Biochemist: The target is a bacterial STAS domain-containing protein: MLKITTLIHTESTTFRLEGRLAGPWVQELERCWVSTVDMRKKHPFSVDLSAVTYVDSEGKDLLKKIHQQGATLVASGCLTSSIVKEITQSVRSGERMKGLDGC

The starting binder is an antibody Fv: VH: QVQLVQSGAEVKKPGSSVKVSCKASGYDIKFYFIHWVRQAPGQGLEWMGEIFLVLNKADYNQRFKGRVTITADESTSTAYMELSSLRSEDTAVYYCARSLNLKGGALAIWGQGTLVTVSS VL: DIVMTQTPLSLSVTPGQPASISCRSSQSLLFSDGKSSLHWYLQKPGQSPQLLIYEVSNRFSGVPDRFSGSGSGTDFTLKISRVEAEDVGVYYCMQDLQDPYTFGQGTKLEIK

How does it sit on the target?

Structural biologist: Every structure and binding outcome here is computed, not measured. HC and LC mark the binder's heavy and light chains, each numbered sequentially.

The heavy chain covers a target helix. HC F31, F33, F52, V54, L55 and L102 meet its hydrophobic face, target W33, V34 and V37. Salt bridges surround this patch: HC K30 to target E30, HC K57 to target D38, HC D28 to target K65, and HC E50 and D59 to target K41. The light chain mainly holds the target loop from K42 to P44.

Biochemist: Each step is compared with the parent, the best design so far. Is HC K57→Y likely to gain or lose affinity?

Structural biologist: Likely to lose a great deal. In CDR-H2, the lysine lies against target D38 and pairs with its charge. The variant cannot be placed reliably, plausibly because a neutral tyrosine cannot replace that salt bridge.

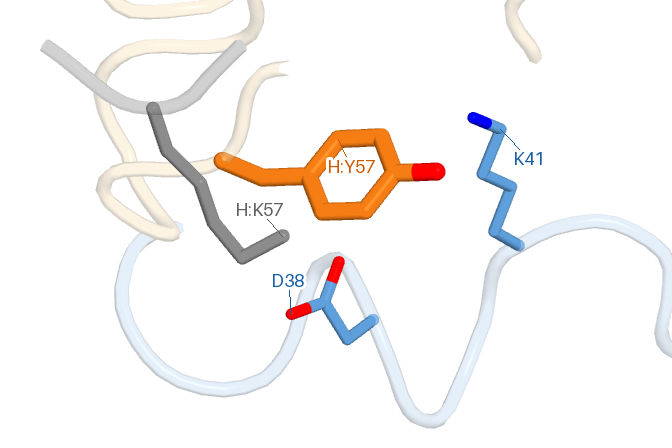
HC K57→Y laid onto the parent's pose, with the old side chain gray, the new one orange, and target D38 and K41 blue. Each close-up shows one of several predicted models, with close polar atoms joined by dashes; the text follows the consensus of the predictions, so the two can differ.

Biochemist: Does HC F33→Y/L102→N/K103→Y bind more tightly than the parent?

Structural biologist: No, predicted binding is far weaker, with no dependable pose. In the parent, HC F33 touches target V37 and K41, HC L102 covers target W33 and V37, and HC K103 shares a backbone hydrogen bond with target K42. Added polarity over the hydrophobic patch may hurt, but this step cannot separate the substitutions.

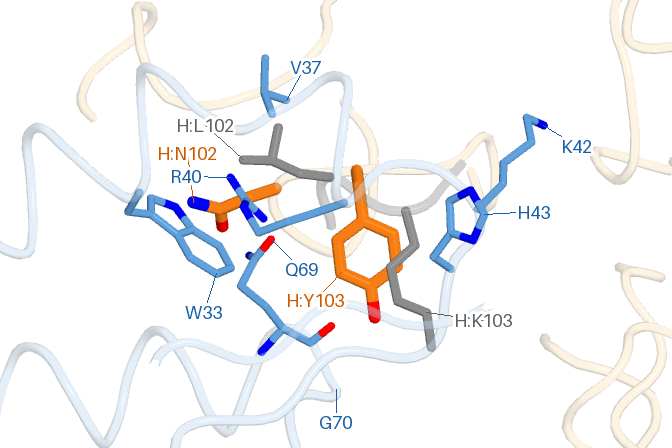
HC L102→N/K103→Y laid onto the parent's pose, near target W33, V37, K42 and Q69.

Biochemist: What is the expected outcome of HC K103→Y alone?

Structural biologist: Likely much impaired, and the binding mode becomes uncertain. This CDR-H3 lysine bonds to target K42 through its backbone, which tyrosine could also do, so the contact doesn't explain the loss. Perhaps a rigid ring fits poorly where a flexible chain lies.

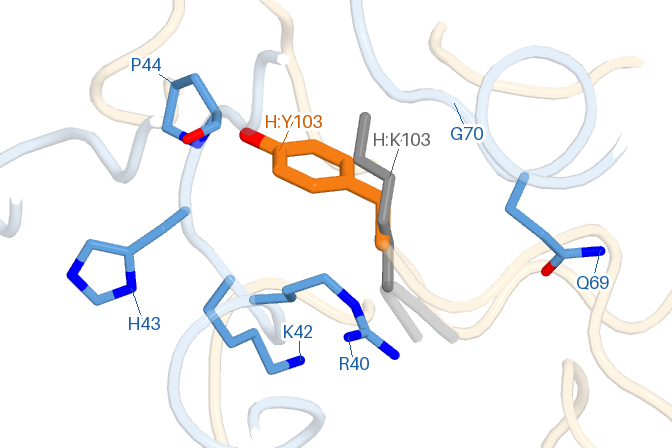
HC K103→Y beside target K42, H43, P44 and G70.

Biochemist: Does HC L102→F/HC K103→W/LC F31→Y favor binding or disfavor it?

Structural biologist: It strongly disfavors it in the prediction, leaving no trustworthy pose. All three side chains grow: at HC L102 over target W33 and V37, at HC K103 beside target K42, and at LC F31 against target K42 and H43. Crowding is a reasonable guess, consistent with the previous aromatic at HC 103.

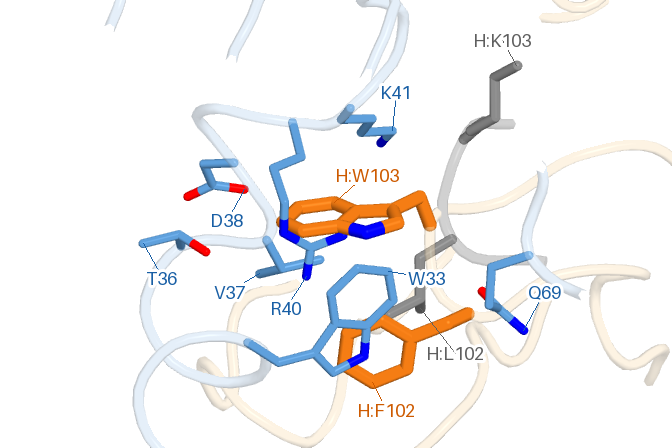
HC L102→F/K103→W laid onto the parent's pose, near target W33, V37, K41 and Q69.

Biochemist: Where does HC K30→W stand relative to the parent?

Structural biologist: Far behind in predicted binding. The CDR-H1 lysine rests on target E30 and V34 and forms a salt bridge with that glutamate. Tryptophan removes the charge and adds bulk. Either could matter, and the variant's placement is too uncertain to say which.

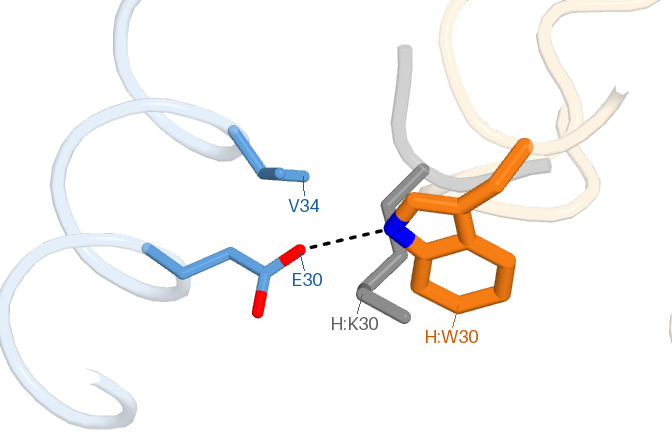
HC K30→W beside target E30 and V34.

Biochemist: With HC E50→D/F52→G/D59→N, would the binder hold on more firmly?

Structural biologist: No, it is expected to hold much less firmly, and no clear pose emerges. HC E50 and D59 both pair with target K41; one is shortened and the other neutralized. Glycine also removes the ring covering target V34 and V37. CDR-H2 probably gives up charge pairing and hydrophobic contact together.

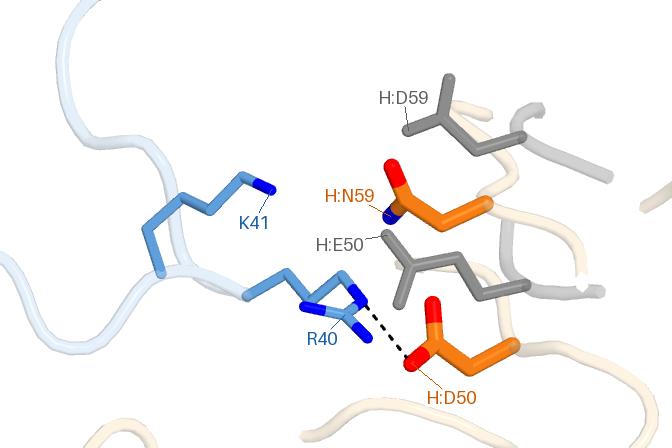
HC E50→D/D59→N beside target R40 and K41.

Biochemist: Is HC F31→L/HC L55→V/LC D96→Y likely to gain or lose affinity?

Structural biologist: Likely to lose heavily. In the parent, HC F31 nestles among target W33, L62, K65 and Q69, HC L55 touches target V34, and LC D96 makes a backbone hydrogen bond to target K42. The smaller side chains may leave gaps, and an acid near a target lysine disappears, but there is no reliable pose to check this against.

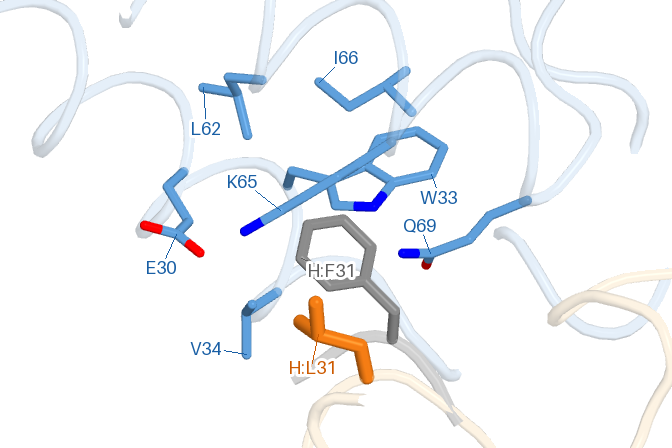
HC F31→L among target W33, L62, K65 and Q69.

Biochemist: Does HC F31→Y/LC K35→R/LC S37→L bind more tightly than the parent?

Structural biologist: Yes, it is predicted to, and it becomes the parent. HC Y31 keeps a ring against target W33 and K65, now also meets target E30 and V34, and hydrogen-bonds to that glutamate. Nearby, HC Y32 gains a hydrogen bond to target Q69, while HC K30 loses some packing.

In CDR-L1, two positions without lasting contacts now engage target K42: LC R35 bonds to its backbone and LC L37 leans against it. Both chains gain interactions, so no single substitution gets the credit.

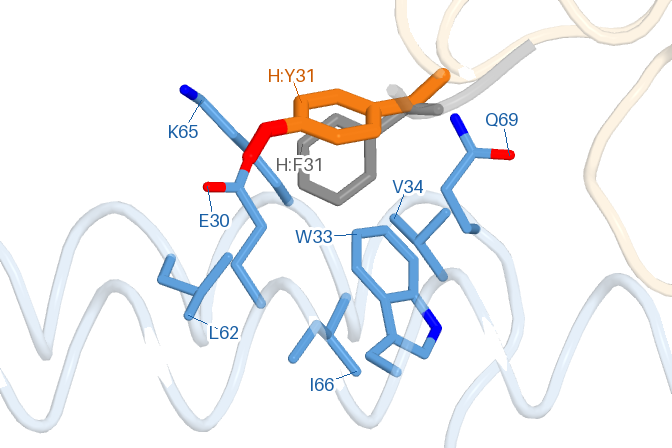
HC F31→Y among target E30, W33, V34, K65 and Q69.

Biochemist: What is the expected outcome of LC L97→D on this parent?

Structural biologist: Likely impaired. Either residue at this CDR-L3 position only grazes target K42, so the effect seems indirect. HC F33 gains contact with target V37, but the salt bridge from HC K30 to target E30 goes, as do the contacts of HC Y31 with target V34 and LC L37 with target K42.

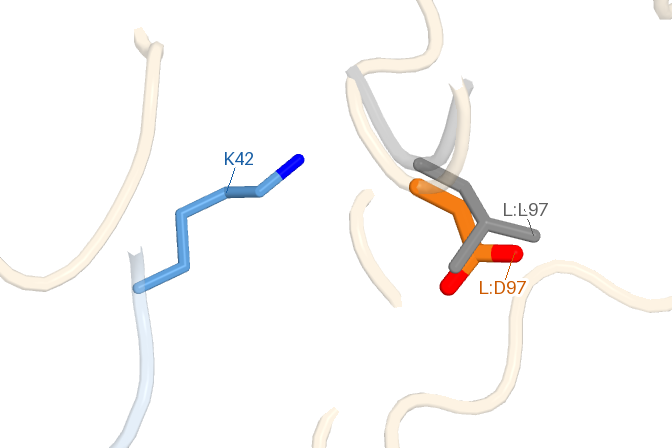
LC L97→D near target K42.

Biochemist: Does HC F52→V favor binding or disfavor it?

Structural biologist: It disfavors it, as modelled. Phenylalanine spans target V34 and V37, whereas valine hardly reaches the latter. HC Y31 also loses packing, and HC Y32 its hydrogen bond to target Q69. Hydrophobic character alone seems insufficient here without the reach to cover the helix.

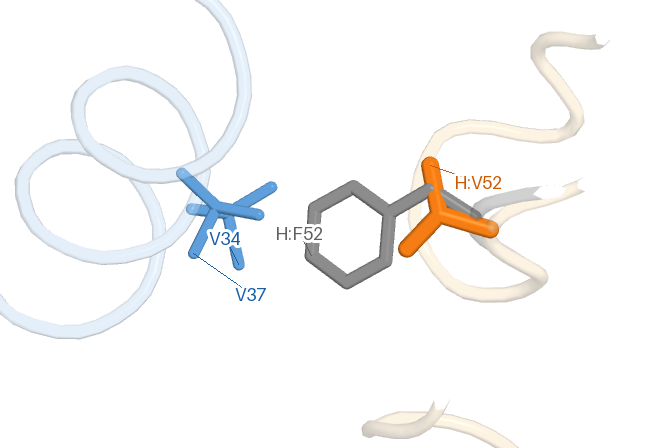
HC F52→V facing target V34 and V37.

Biochemist: Where does HC Y32→S/LC F31→N/LC D33→S stand?

Structural biologist: About level in predicted binding, so the parent stays. HC S32 largely lets go of target Q69, and LC N31 of target K42 and H43, while LC S33 keeps the aspartate's contacts with target E11 and P44. CDR-H3 may compensate: HC L102 adds a backbone-to-backbone hydrogen bond with target Q69, and HC K103 settles against target P44.

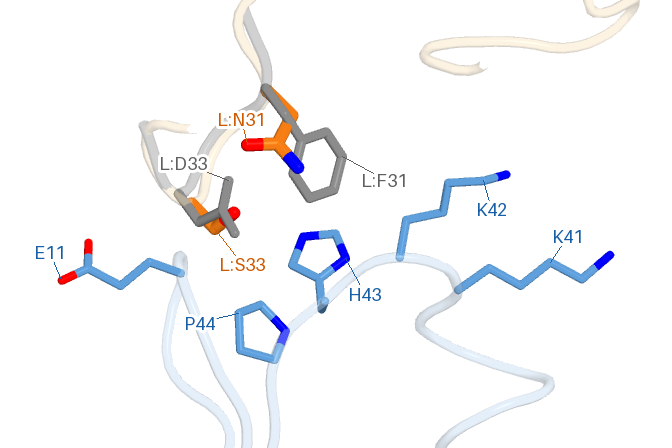
LC F31→N/D33→S near target E11, K42, H43 and P44.

Biochemist: With HC L102→N alone, would the binder hold on more firmly?

Structural biologist: No, far less firmly by prediction, and without a convincing pose. The leucine sits against target W33, V37 and Q69. Asparagine is similar in size but polar, which suggests that this largely hydrophobic site needs a nonpolar partner.

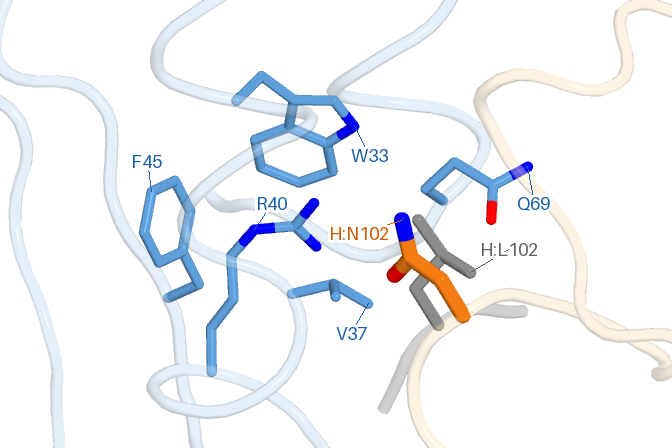
HC L102→N among target W33, V37, F45 and Q69.

Biochemist: Is HC K30→N/HC F52→M/LC F31→T likely to gain or lose affinity?

Structural biologist: Likely to lose a lot. It removes the charge that pairs with target E30, the ring over target V34 and V37, and the ring against target K42 and H43. Any of these could contribute; the variant's own contacts cannot be assigned with confidence.

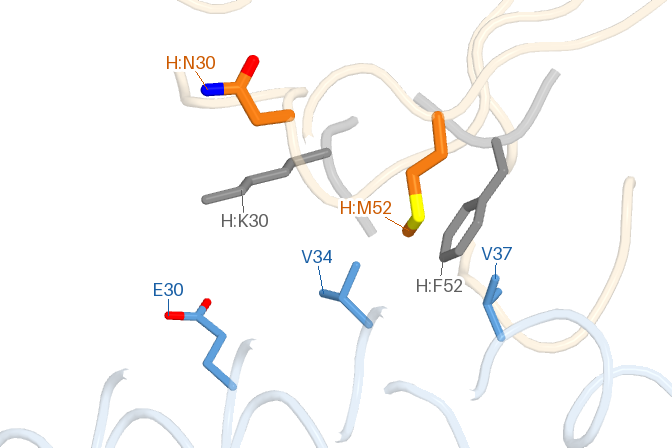
HC K30→N/F52→M beside target E30, V34 and V37.

Biochemist: Does HC S99→P bind more tightly than the parent?

Structural biologist: Yes, computed binding is tighter, and the proline is carried forward. Neither residue makes lasting contact with the target. Elsewhere, LC S32 gains contact with target T10, and HC Y32 loses its hydrogen bond to target Q69. Proline restricts the backbone and may steady CDR-H3, though the contacts don't establish that.

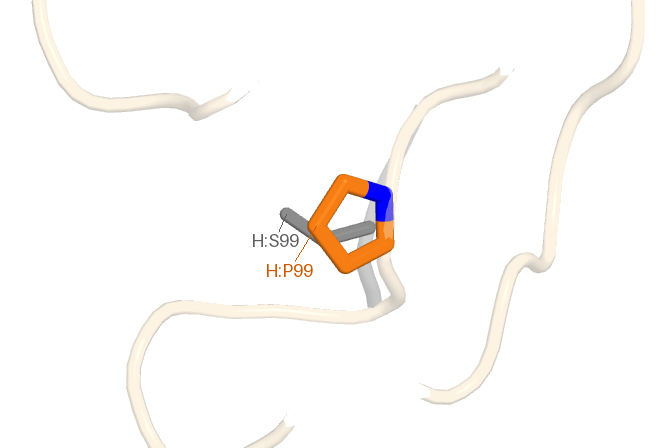
HC S99→P, with no target residue close enough to be drawn.

Biochemist: What is the expected outcome of LC F31→T alone?

Structural biologist: Likely severely impaired. Phenylalanine lies against target K42 and H43, while threonine only brushes the lysine. The heavy chain's contacts shift too, with some gains but with HC Y31 losing target V34 and its backbone bond to target Q69. Ring loss cannot be the whole explanation, since asparagine is tolerated here alongside other substitutions. Those may compensate, or threonine's branching may suit the loop poorly.

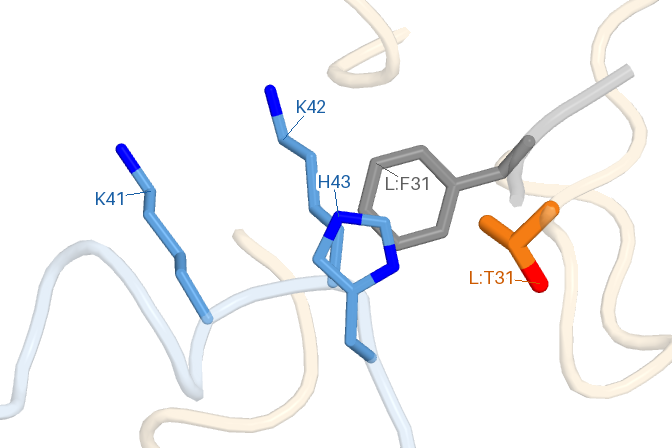
LC F31→T beside target K41, K42 and H43.

Biochemist: Does HC L53→V favor binding or disfavor it?

Structural biologist: It favors it in the prediction, and this variant becomes the parent. Neither side chain at this CDR-H2 position steadily touches the target, and the other contacts are unchanged, so they don't explain the gain.

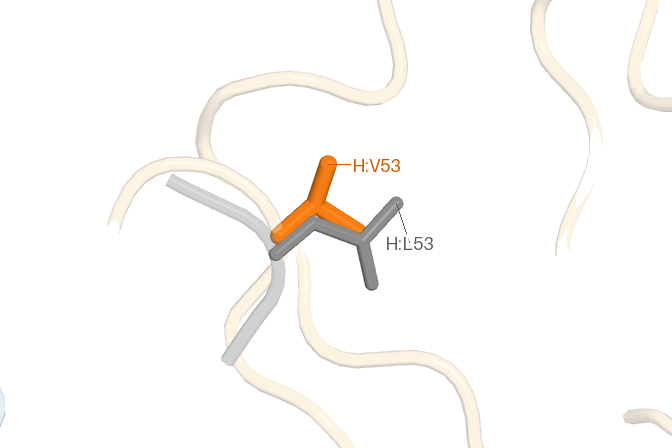
HC L53→V, with no target residue near enough to be shown.

Biochemist: Where does HC V54→Y/HC L102→M/LC F31→S stand?

Structural biologist: Far behind the parent in modelled binding. HC Y54 keeps target V34 and adds target E30. HC M102 retains the leucine's contacts except target F45, and LC S31 scarcely reaches target K42. Despite some new contacts elsewhere, the salt bridges from HC D28 to target K65 and HC K30 to target E30 both break. That may contribute, but no one substitution can be blamed.

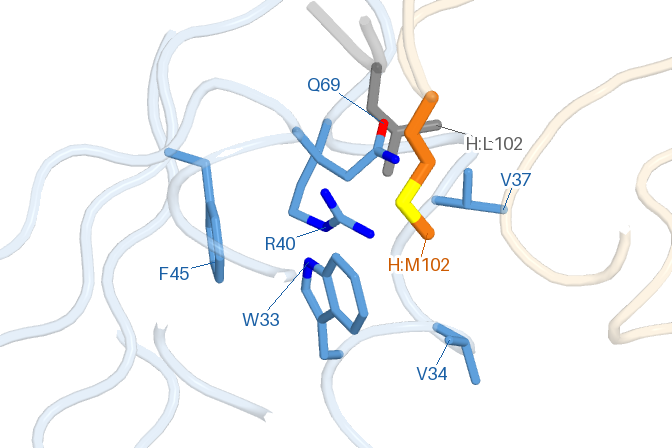
HC L102→M among target W33, V37, F45 and Q69.

Biochemist: Which design is best overall?

Structural biologist: The one carrying HC F31→Y/L53→V/S99→P and LC K35→R/S37→L. It has a confidently modelled interface and is predicted to bind far better than the start: VH: QVQLVQSGAEVKKPGSSVKVSCKASGYDIKYYFIHWVRQAPGQGLEWMGEIFVVLNKADYNQRFKGRVTITADESTSTAYMELSSLRSEDTAVYYCARPLNLKGGALAIWGQGTLVTVSS VL: DIVMTQTPLSLSVTPGQPASISCRSSQSLLFSDGRSLLHWYLQKPGQSPQLLIYEVSNRFSGVPDRFSGSGSGTDFTLKISRVEAEDVGVYYCMQDLQDPYTFGQGTKLEIK

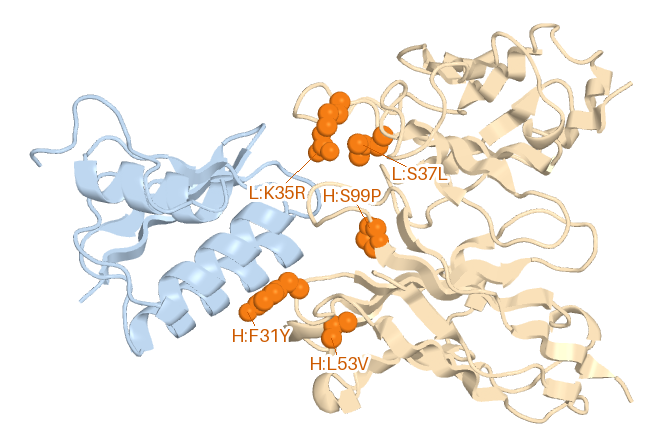
The final complex, with the target pale blue, the binder pale orange, and side chains that differ from the start as orange spheres.

Biochemist: What does this target want from a binder?

Structural biologist: The predictions favor hydrophobic cover for target W33, V34 and V37, with a large ring at HC 52 and leucine at HC 102. Around it they favor complementary charges: lysines at HC 30 and 57 for target E30 and D38 and, on less direct evidence, acids at HC 28, 50 and 59 for target K65 and K41.

They also favor HC Y31, LC R35 and LC L37 as a set, and LC F31 against the target's K42 loop, although asparagine passes there in one combination. Away from direct contact, they prefer proline at HC 99 and valine at HC 53.

They argue against aromatics in place of HC K30, K57 or K103, a small residue at HC 52, a polar one at HC 102, threonine at LC 31 and aspartate at LC 97.